A binder at this site on the damage-inducible protein DinB from Bacteroidota faced a chemically mixed surface. Hydrophobic side chains lay among charged and polar ones along a helix and the loop preceding it, so covering the former risked stripping water from the latter. Mutants of an antibody Fv were ranked against this surface, each built on the running best and compared with it. All structures, and all gains, losses and ties in binding, were computed rather than measured.

The target sequence was: MLQDLFSYNQDSNQRLIQAFIENRDQVTPKSIELMSHIINAHHIWNARIGQHKPDFGVWHIHNISDFLALDTSNHENTGIILDQSNLESVLEYKNSRGQFFQNKVSDILFHIINHSTYHRGQIAYDFRLNGVEPIVSDFIFYKR

The starting Fv was: VH: EVTLKESGPALVKPTQTLTLTCTFSGFSLSNSYAGLGWIRQPPGKALEWLANIALADLKFYNPSLKNRLTISKDTSKNQVVLTMTNMDPVDTATYYCARGVLRIFDVWGQGTMVTVSS VL: DIQMTQSPSSLSASVGDRVTITCLASEDIYRGLAWYQQKPGKAPKLLIYAADDLESGVPSRFSGSGSGTDYTLTISSLQPEDFATYYCQQSYYDSATFGGGTKVEIK

Backbone model:
Amino acid sequence: MLQDLFSYNQDSNQRLIQAFIENRDQVTPKSIELMSHIINAHHIWNARIGQHKPDFGVWHIHNISDFLALDTSNHENTGIILDQSNLESVLEYKNSRGQFFQNKVSDILFHIINHSTYHRGQIAYDFRLNGVEPIVSDFIFYKR
Amino acid sequence: EVTLKESGPALVKPTQTLTLTCTFSGFSLSNSYAGLGWIRQPPGKALEWLANIALADLKFYNPSLKNRLTISKDTSKNQVVLTMTNMDPVDTATYYCARGVLRIFDVWGQGTMVTVSS
Amino acid sequence: DIQMTQSPSSLSASVGDRVTITCLASEDIYRGLAWYQQKPGKAPKLLIYAADDLESGVPSRFSGSGSGTDYTLTISSLQPEDFATYYCQQSYYDSATFGGGTKVEIK
Repeated sequence: MLQDLFSYNQDSNQRLIQAFIENRDQVTPKSIELMSHIINAHHIWNARIGQHKPDFGVWHIHNISDFLALDTSNHENTGIILDQSNLESVLEYKNSRGQFFQNKVSDILFHIINHSTYHRGQIAYDFRLNGVEPIVSDFIFYKR
Repeated sequence: EVTLKESGPALVKPTQTLTLTCTFSGFSLSNSYAGLGWIRQPPGKALEWLANIALADLKFYNPSLKNRLTISKDTSKNQVVLTMTNMDPVDTATYYCARGVLRIFDVWGQGTMVTVSS
Repeated sequence: DIQMTQSPSSLSASVGDRVTITCLASEDIYRGLAWYQQKPGKAPKLLIYAADDLESGVPSRFSGSGSGTDYTLTISSLQPEDFATYYCQQSYYDSATFGGGTKVEIK
């Protein structure tokens, strides 16, 4: 199930990234910030699970031309996690304020997809407001 | 441990094509956020970025030199190759290979000096 | 094409001095700014990335700041090993533009 959800997540992100590239002159700074946030959060969760230092912070703003490489790397690193990790294990981690949390790896992985879907919805709204055609990213359409 | 080593000719004649190879170990271009770049430095002068290659075979070139540069990778050999055409004495420099995420270079090779003269 | 203007081009300082180096970008680089140290005959060494994030193993006397087009490297108390040339470099755009460098020399 998680592998299928991440295939959907990658497909949705890559189609959205193509829309950013094609509409570079019309997309807003807010949409760029939201797409950067999707990418950053996915990277940070991958880094936490892998016990590595993240390469950039959750609010870092990426150039549109970097989106594809970063999203591809995120999904490839998640693929390694899915192949090599015990998904029922509990990850202990700290937030930016030093507070400790514990979550199952499988719940963290689902959170990445859920979080990305939420912010893609915000981007779709912003696209519509600014004359950019939103992508169609309903999960059921991916499964057809 | 990440390592990078530049190799290529120490001397090139004007108009010839320079081919430089960066051999790397300790990371993979296929499953990391890092890419490889080439930076040069003429004697006594500033650093000048030339090109990068990243995941998904994405390639970026210095706009002022893009017609002269080609970057490629051979992941089976852990190598990245830079080709620079129509060399001129002003291209005399130390050429560095470097690794980095999003063109932030955290590991550098020792560099290789290339002299362009007849 | 983006330009990076680094100042001063050189400075003289004594051990213990506070040193400040400035880097100006021709356009907003969204904190995509790195600082490098280079000693003669050696490759550059990354000090700071993302404007103010200290690279692992770099002493805490080094710090970066700035946003938009204006960025600063500060060495709070200069040490003998800090006499070197320093470069800023923007990493936001498709290119990777370096500044002209600042040579820090012993007074």

Numbering ran sequentially along each chain. Below, binder residues carry the label heavy or light, and unlabelled residues belong to DinB.

The first mutant combined heavy Tyr33Leu with light Asp94Thr. The tyrosine had hydrogen-bonded to His43 and Asn74 and rested against Ser73 and Asn77, while the aspartate had hydrogen-bonded to Ser65. Predicted binding deteriorated sharply. No reliable pose emerged, and the cost could not be assigned to either swap.

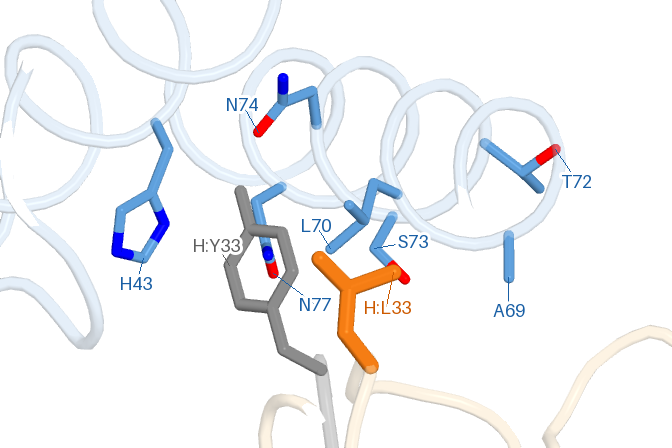
Heavy Tyr33Leu is overlaid on the earlier pose near His43, Ser73, Asn74 and Asn77, with the old side chain gray, the new one orange and target residues blue. Dashes in these pictures mark polar contacts in a single prediction; the discussion ignores those that don't recur across predictions.

Light Tyr93Pro replaced a CDR-L3 residue that only grazed Asn63. The swap was predicted to be highly detrimental, and the complex could not be modelled with confidence. Proline restricts the backbone and may have distorted the loop, displacing the contacting residues on either side.

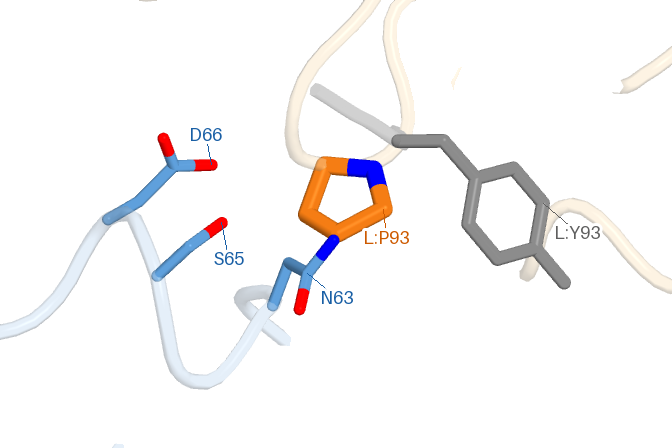
Light Tyr93Pro is overlaid on the earlier pose beside Asn63, Ser65 and Asp66.

Heavy Leu102Tyr was next paired with light Tyr49Glu. The CDR-H3 leucine had packed against Phe56, Asp66 and Leu70, and the framework tyrosine had hydrogen-bonded to Lys53. The computed consequence was greatly weakened binding, without a dependable pose. Any attraction between glutamate and Lys53 was apparently insufficient to rescue the pair.

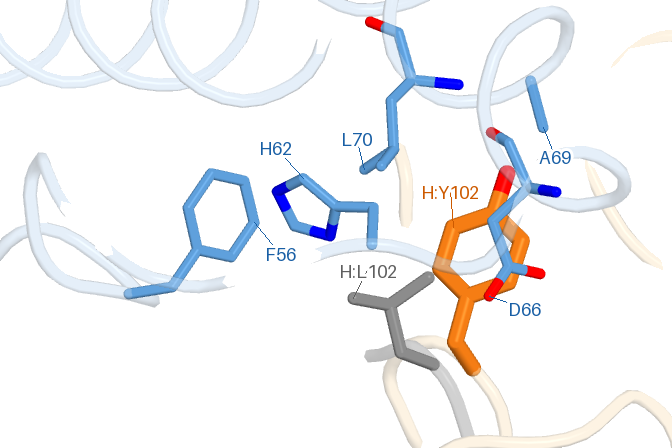
Heavy Leu102Tyr is overlaid on the earlier pose among Phe56, Asp66 and Leu70.

Heavy Leu102Tyr was then tested alone at the same patch. With it installed, the Fv was expected to be a far inferior binder, again with no trustworthy pose. This swap therefore sufficed for a large loss, probably because the phenol ring was too bulky or polar for the space.

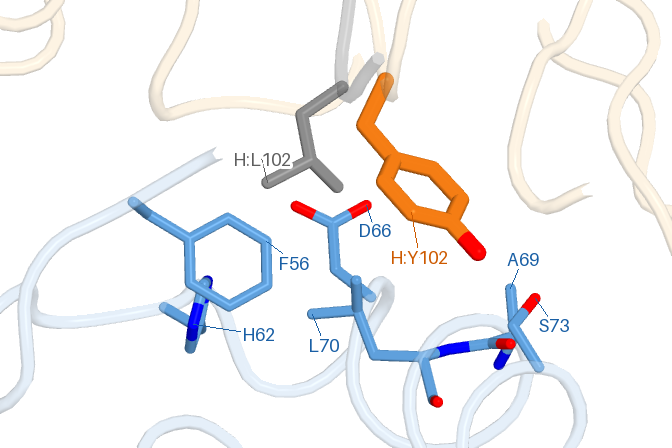
Heavy Leu102Tyr alone is overlaid on the earlier pose near Phe56, Asp66, Leu70 and Ser73.

Heavy Leu102Pro exchanged the same leucine for a compact ring. Modelled binding deteriorated severely, and the pose was uncertain. Proline probably lacked leucine's reach and may also have bent CDR-H3. The starting design remained the running best.

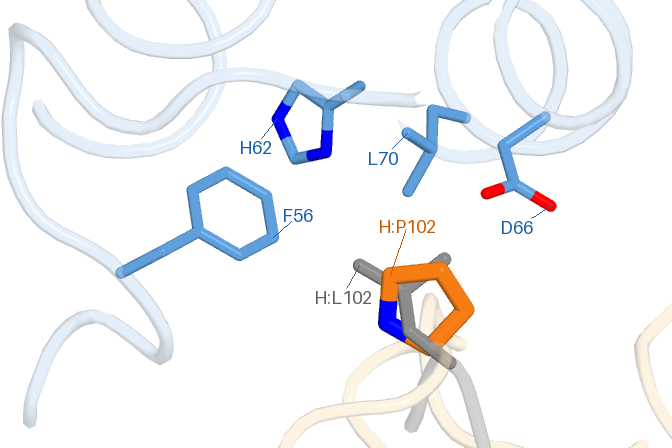
Heavy Leu102Pro is shown with Phe56, His62, Asp66 and Leu70.

Heavy Ser32Ala removed a hydroxyl from a CDR-H1 residue in marginal contact with Ser73. It was predicted to be beneficial and was carried forward. The alanine settled against Ser73, to which heavy Asn31 now hydrogen-bonded while leaving Ile80. Heavy Tyr33 traded its His43 packing and Asn74 hydrogen bond for Phe56 packing and a bond to Asp55. The gain may have owed more to this rearrangement than to the alanine's own contact.

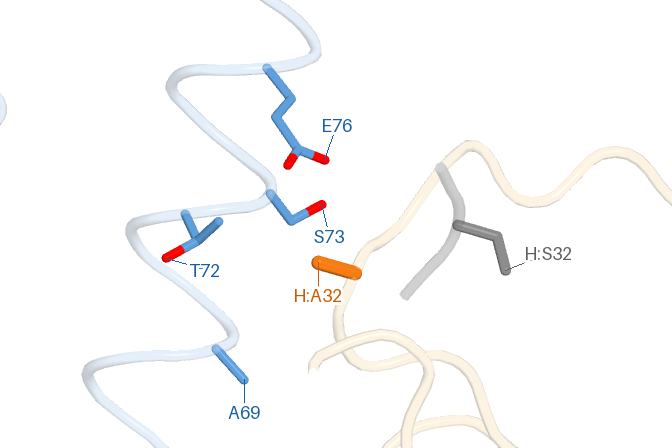
Heavy Ser32Ala is shown near Thr72, Ser73 and Glu76, with the old binder overlaid on the new pose.

Heavy Asn31Thr came together with light Tyr92Leu. The asparagine had hydrogen-bonded to Ser73 and Asn77, and the tyrosine had lain across Ile61, His62 and Asn63, with a backbone hydrogen bond to the last. The predicted consequence was much weaker binding, with no credible pose. Loss of either the amide's bonds or the broad aromatic surface could have been responsible.

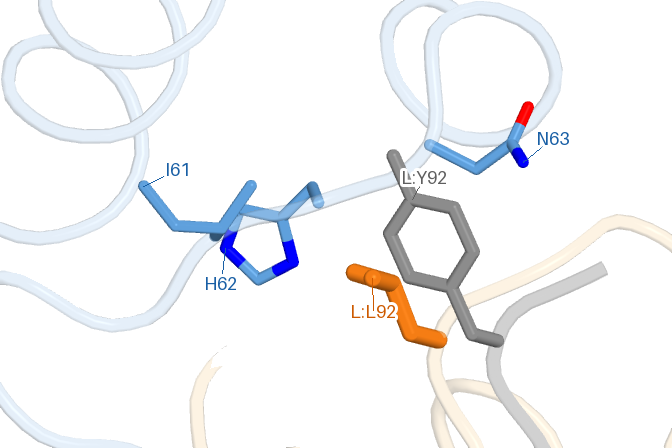
Light Tyr92Leu is shown against Ile61, His62 and Asn63.

Heavy Ser30Pro and heavy Tyr33Ala both altered CDR-H1. The serine had no stable contact, whereas the tyrosine bonded to Asp55 and touched Phe56, Leu70 and Ser73. With both installed, the Fv was expected to be a superior binder, and it became the running best. The proline brushed Glu76, and the alanine sat against Ala69 and Leu70. A smaller side chain may have let the loop fit the helix better, and proline may have stiffened it, but this mutant did not separate the two effects.

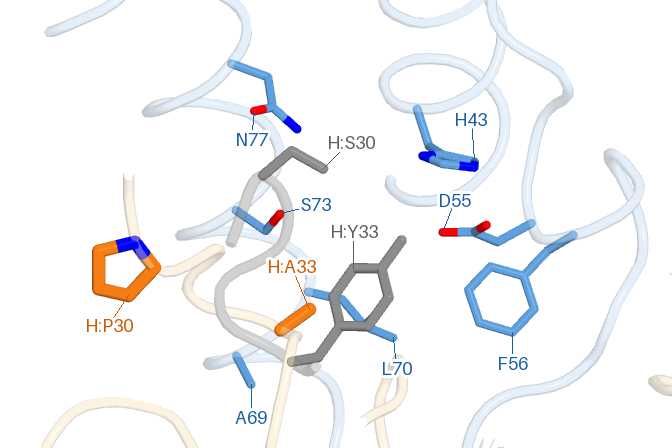
Heavy Tyr33Ala and heavy Ser30Pro are shown with Asp55, Phe56, Ala69, Leu70 and Ser73.

Heavy Ala32Tyr was combined with heavy Leu102Met. The alanine had touched Thr72 and made a backbone hydrogen bond to Glu76, while the leucine had contacted Asp66 and Leu70. Computed binding deteriorated greatly. Methionine kept both contacts, but the tyrosine only skimmed Glu76, the pose shifted and heavy Val101 lost Phe56. Crowding by the tyrosine was a plausible cause, although methionine could have contributed.

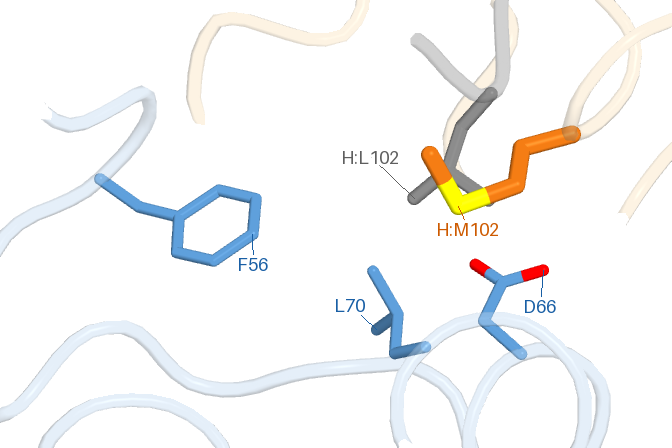
Heavy Leu102Met is shown with Phe56, Asp66 and Leu70.

Light Tyr49Arg put a positive charge in place of the framework tyrosine bonded to Lys53. It was predicted to be highly beneficial and joined the running best. The arginine formed a salt bridge with Asp55, light Asp53 formed another with Lys53, and heavy Ile104 gained contact with Phe56. Two complementary charge pairs beside added hydrophobic packing probably explained the gain.

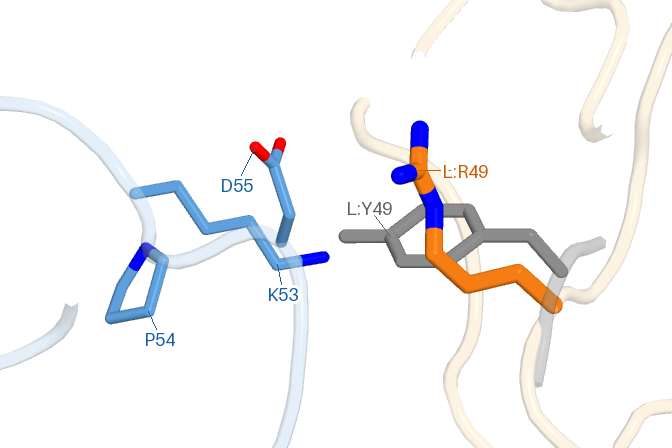
Light Tyr49Arg is shown beside Lys53, Pro54 and Asp55.

Heavy Ala33Leu enlarged a side chain that rested on Leu70. The modelled consequence was weakened binding. Leucine reached Ala69 and Ser73 as well, but heavy Val101 lost Asp55 and Phe56, and heavy Ile104 also lost Phe56. Extra bulk against the helix seemed to lever CDR-H3 away from the target loop.

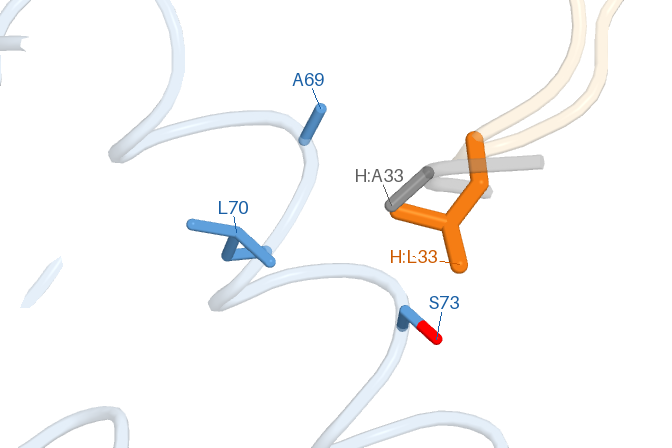
Heavy Ala33Leu is shown with Ala69, Leu70 and Ser73.

Heavy Pro30Ala and light Arg49Gly replaced the proline, by then resting on Ile80, and the arginine paired with Asp55. The resulting Fv was expected to be a far inferior binder. Alanine scarcely reached Glu76, glycine held no lasting contact, and the same CDR-H3 contacts disappeared. The missing salt bridge was a likely contributor, though the proline's share remained unresolved.

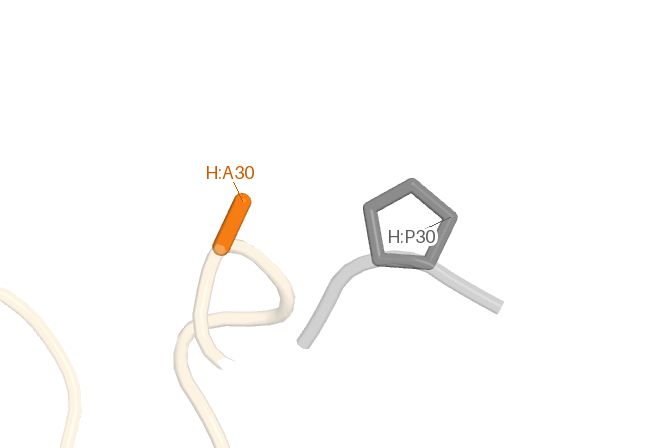
Heavy Pro30Ala is shown with the old binder overlaid on the new pose and no target residue close enough to draw.

Light Arg49Tyr, accompanied by light Ala50Val, changed the partner of Asp55 and a CDR-L2 residue that grazed His60. Predicted binding deteriorated. Tyrosine regained its bond to Lys53 and valine met Phe56, but both salt bridges in this region vanished, as did the contacts of heavy Val101 with Asp55 and heavy Ile104 with Phe56. The new packing apparently could not repay those losses.

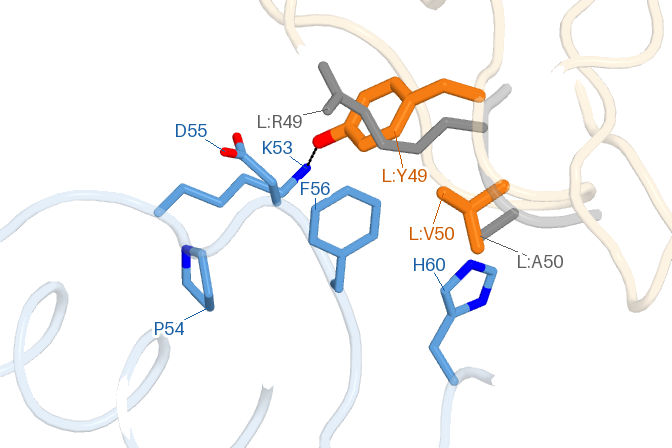
Light Arg49Tyr and light Ala50Val are shown with Lys53, Asp55, Phe56 and His60.

Heavy Ala33Tyr restored the starting residue where alanine touched Leu70. Relative to the running best, it was computed to be strongly detrimental. The tyrosine bonded to Asp55 and contacted Phe56, Ala69, Leu70 and Ser73, and heavy Leu102 regained Phe56. However, heavy Ile104 lost Phe56, and light Leu54 lost its backbone hydrogen bond to Lys53. As with leucine, richer local contact seemed to compromise the fit elsewhere.

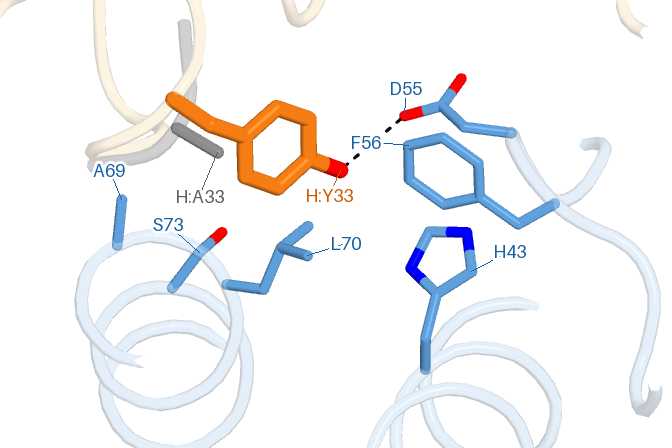
Heavy Ala33Tyr is shown among Asp55, Phe56, Ala69, Leu70 and Ser73.

Heavy Ala32Ser returned a hydroxyl to a residue that lay against Thr72 and Ser73, with a backbone bond to Glu76. The predicted consequence was preserved binding, and the running best was retained. Serine made only faint contact with Ser73 and Glu76, suggesting that alanine's earlier advantage depended on the surrounding residues.

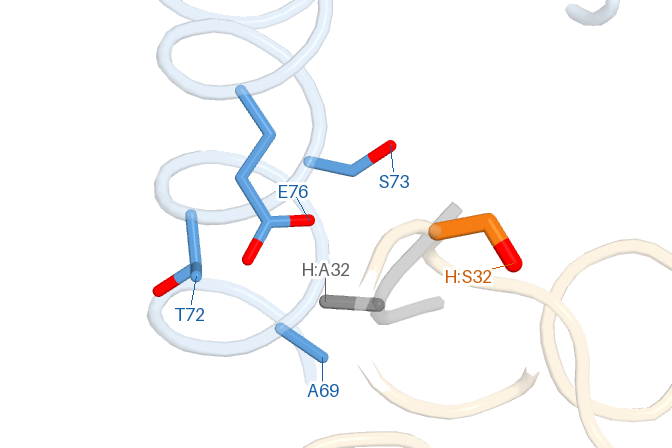
Heavy Ala32Ser is shown near Thr72, Ser73 and Glu76.

Light Ala50Ser added a hydroxyl where alanine brushed His60. With it installed, the Fv was expected to be a roughly equivalent binder, and the swap was not kept. Serine lightly touched Asp55, Phe56 and His60, probably too little to matter.

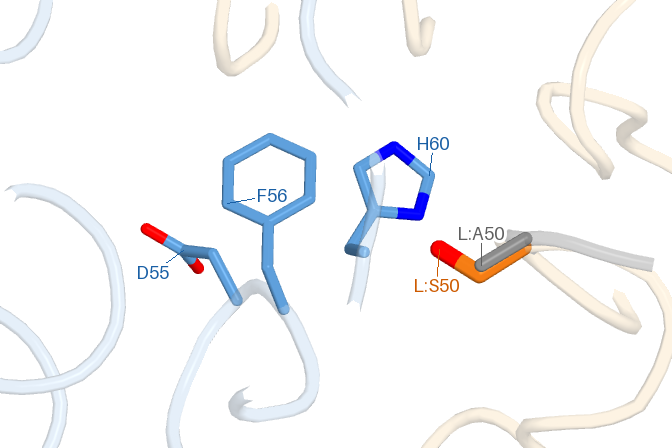
Light Ala50Ser is shown with Asp55, Phe56 and His60.

The best design overall carried heavy Ser30Pro, heavy Ser32Ala, heavy Tyr33Ala and light Tyr49Arg. It was predicted to bind far better than the start, through a confidently modelled interface.

Its sequence was: VH: EVTLKESGPALVKPTQTLTLTCTFSGFSLPNAAAGLGWIRQPPGKALEWLANIALADLKFYNPSLKNRLTISKDTSKNQVVLTMTNMDPVDTATYYCARGVLRIFDVWGQGTMVTVSS VL: DIQMTQSPSSLSASVGDRVTITCLASEDIYRGLAWYQQKPGKAPKLLIRAADDLESGVPSRFSGSGSGTDYTLTISSLQPEDFATYYCQQSYYDSATFGGGTKVEIK

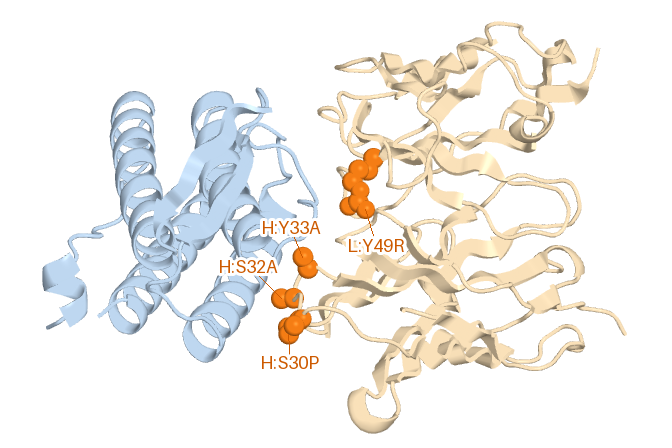
The final complex is shown with the target pale blue, the binder pale orange and the side chains that differ from the start as orange spheres.

Taken together, the predictions favored complementary charges along the target loop and small side chains against the helix. Light Arg49 and light Asp53 matched Asp55 and Lys53, while heavy Arg103, which was never varied, paired with Asp66 on the helix. Alanine was preferred at heavy position 33, and either alanine or serine ultimately served at heavy 32 and light 50. Heavy Pro30 lay on Ile80, and heavy Asn31 supplied a hydrogen bond to Ser73. Nonpolar packing came from heavy Val101 and heavy Ile104 on Phe56, heavy Leu102 on Leu70, and light Tyr92 across Ile61 to Asn63. The predictions disfavored tyrosine or proline at heavy 102, proline at light 93, and mutants that gave up light Arg49. They also disfavored bulk at heavy 33, where additional contacts came with losses elsewhere in the interface.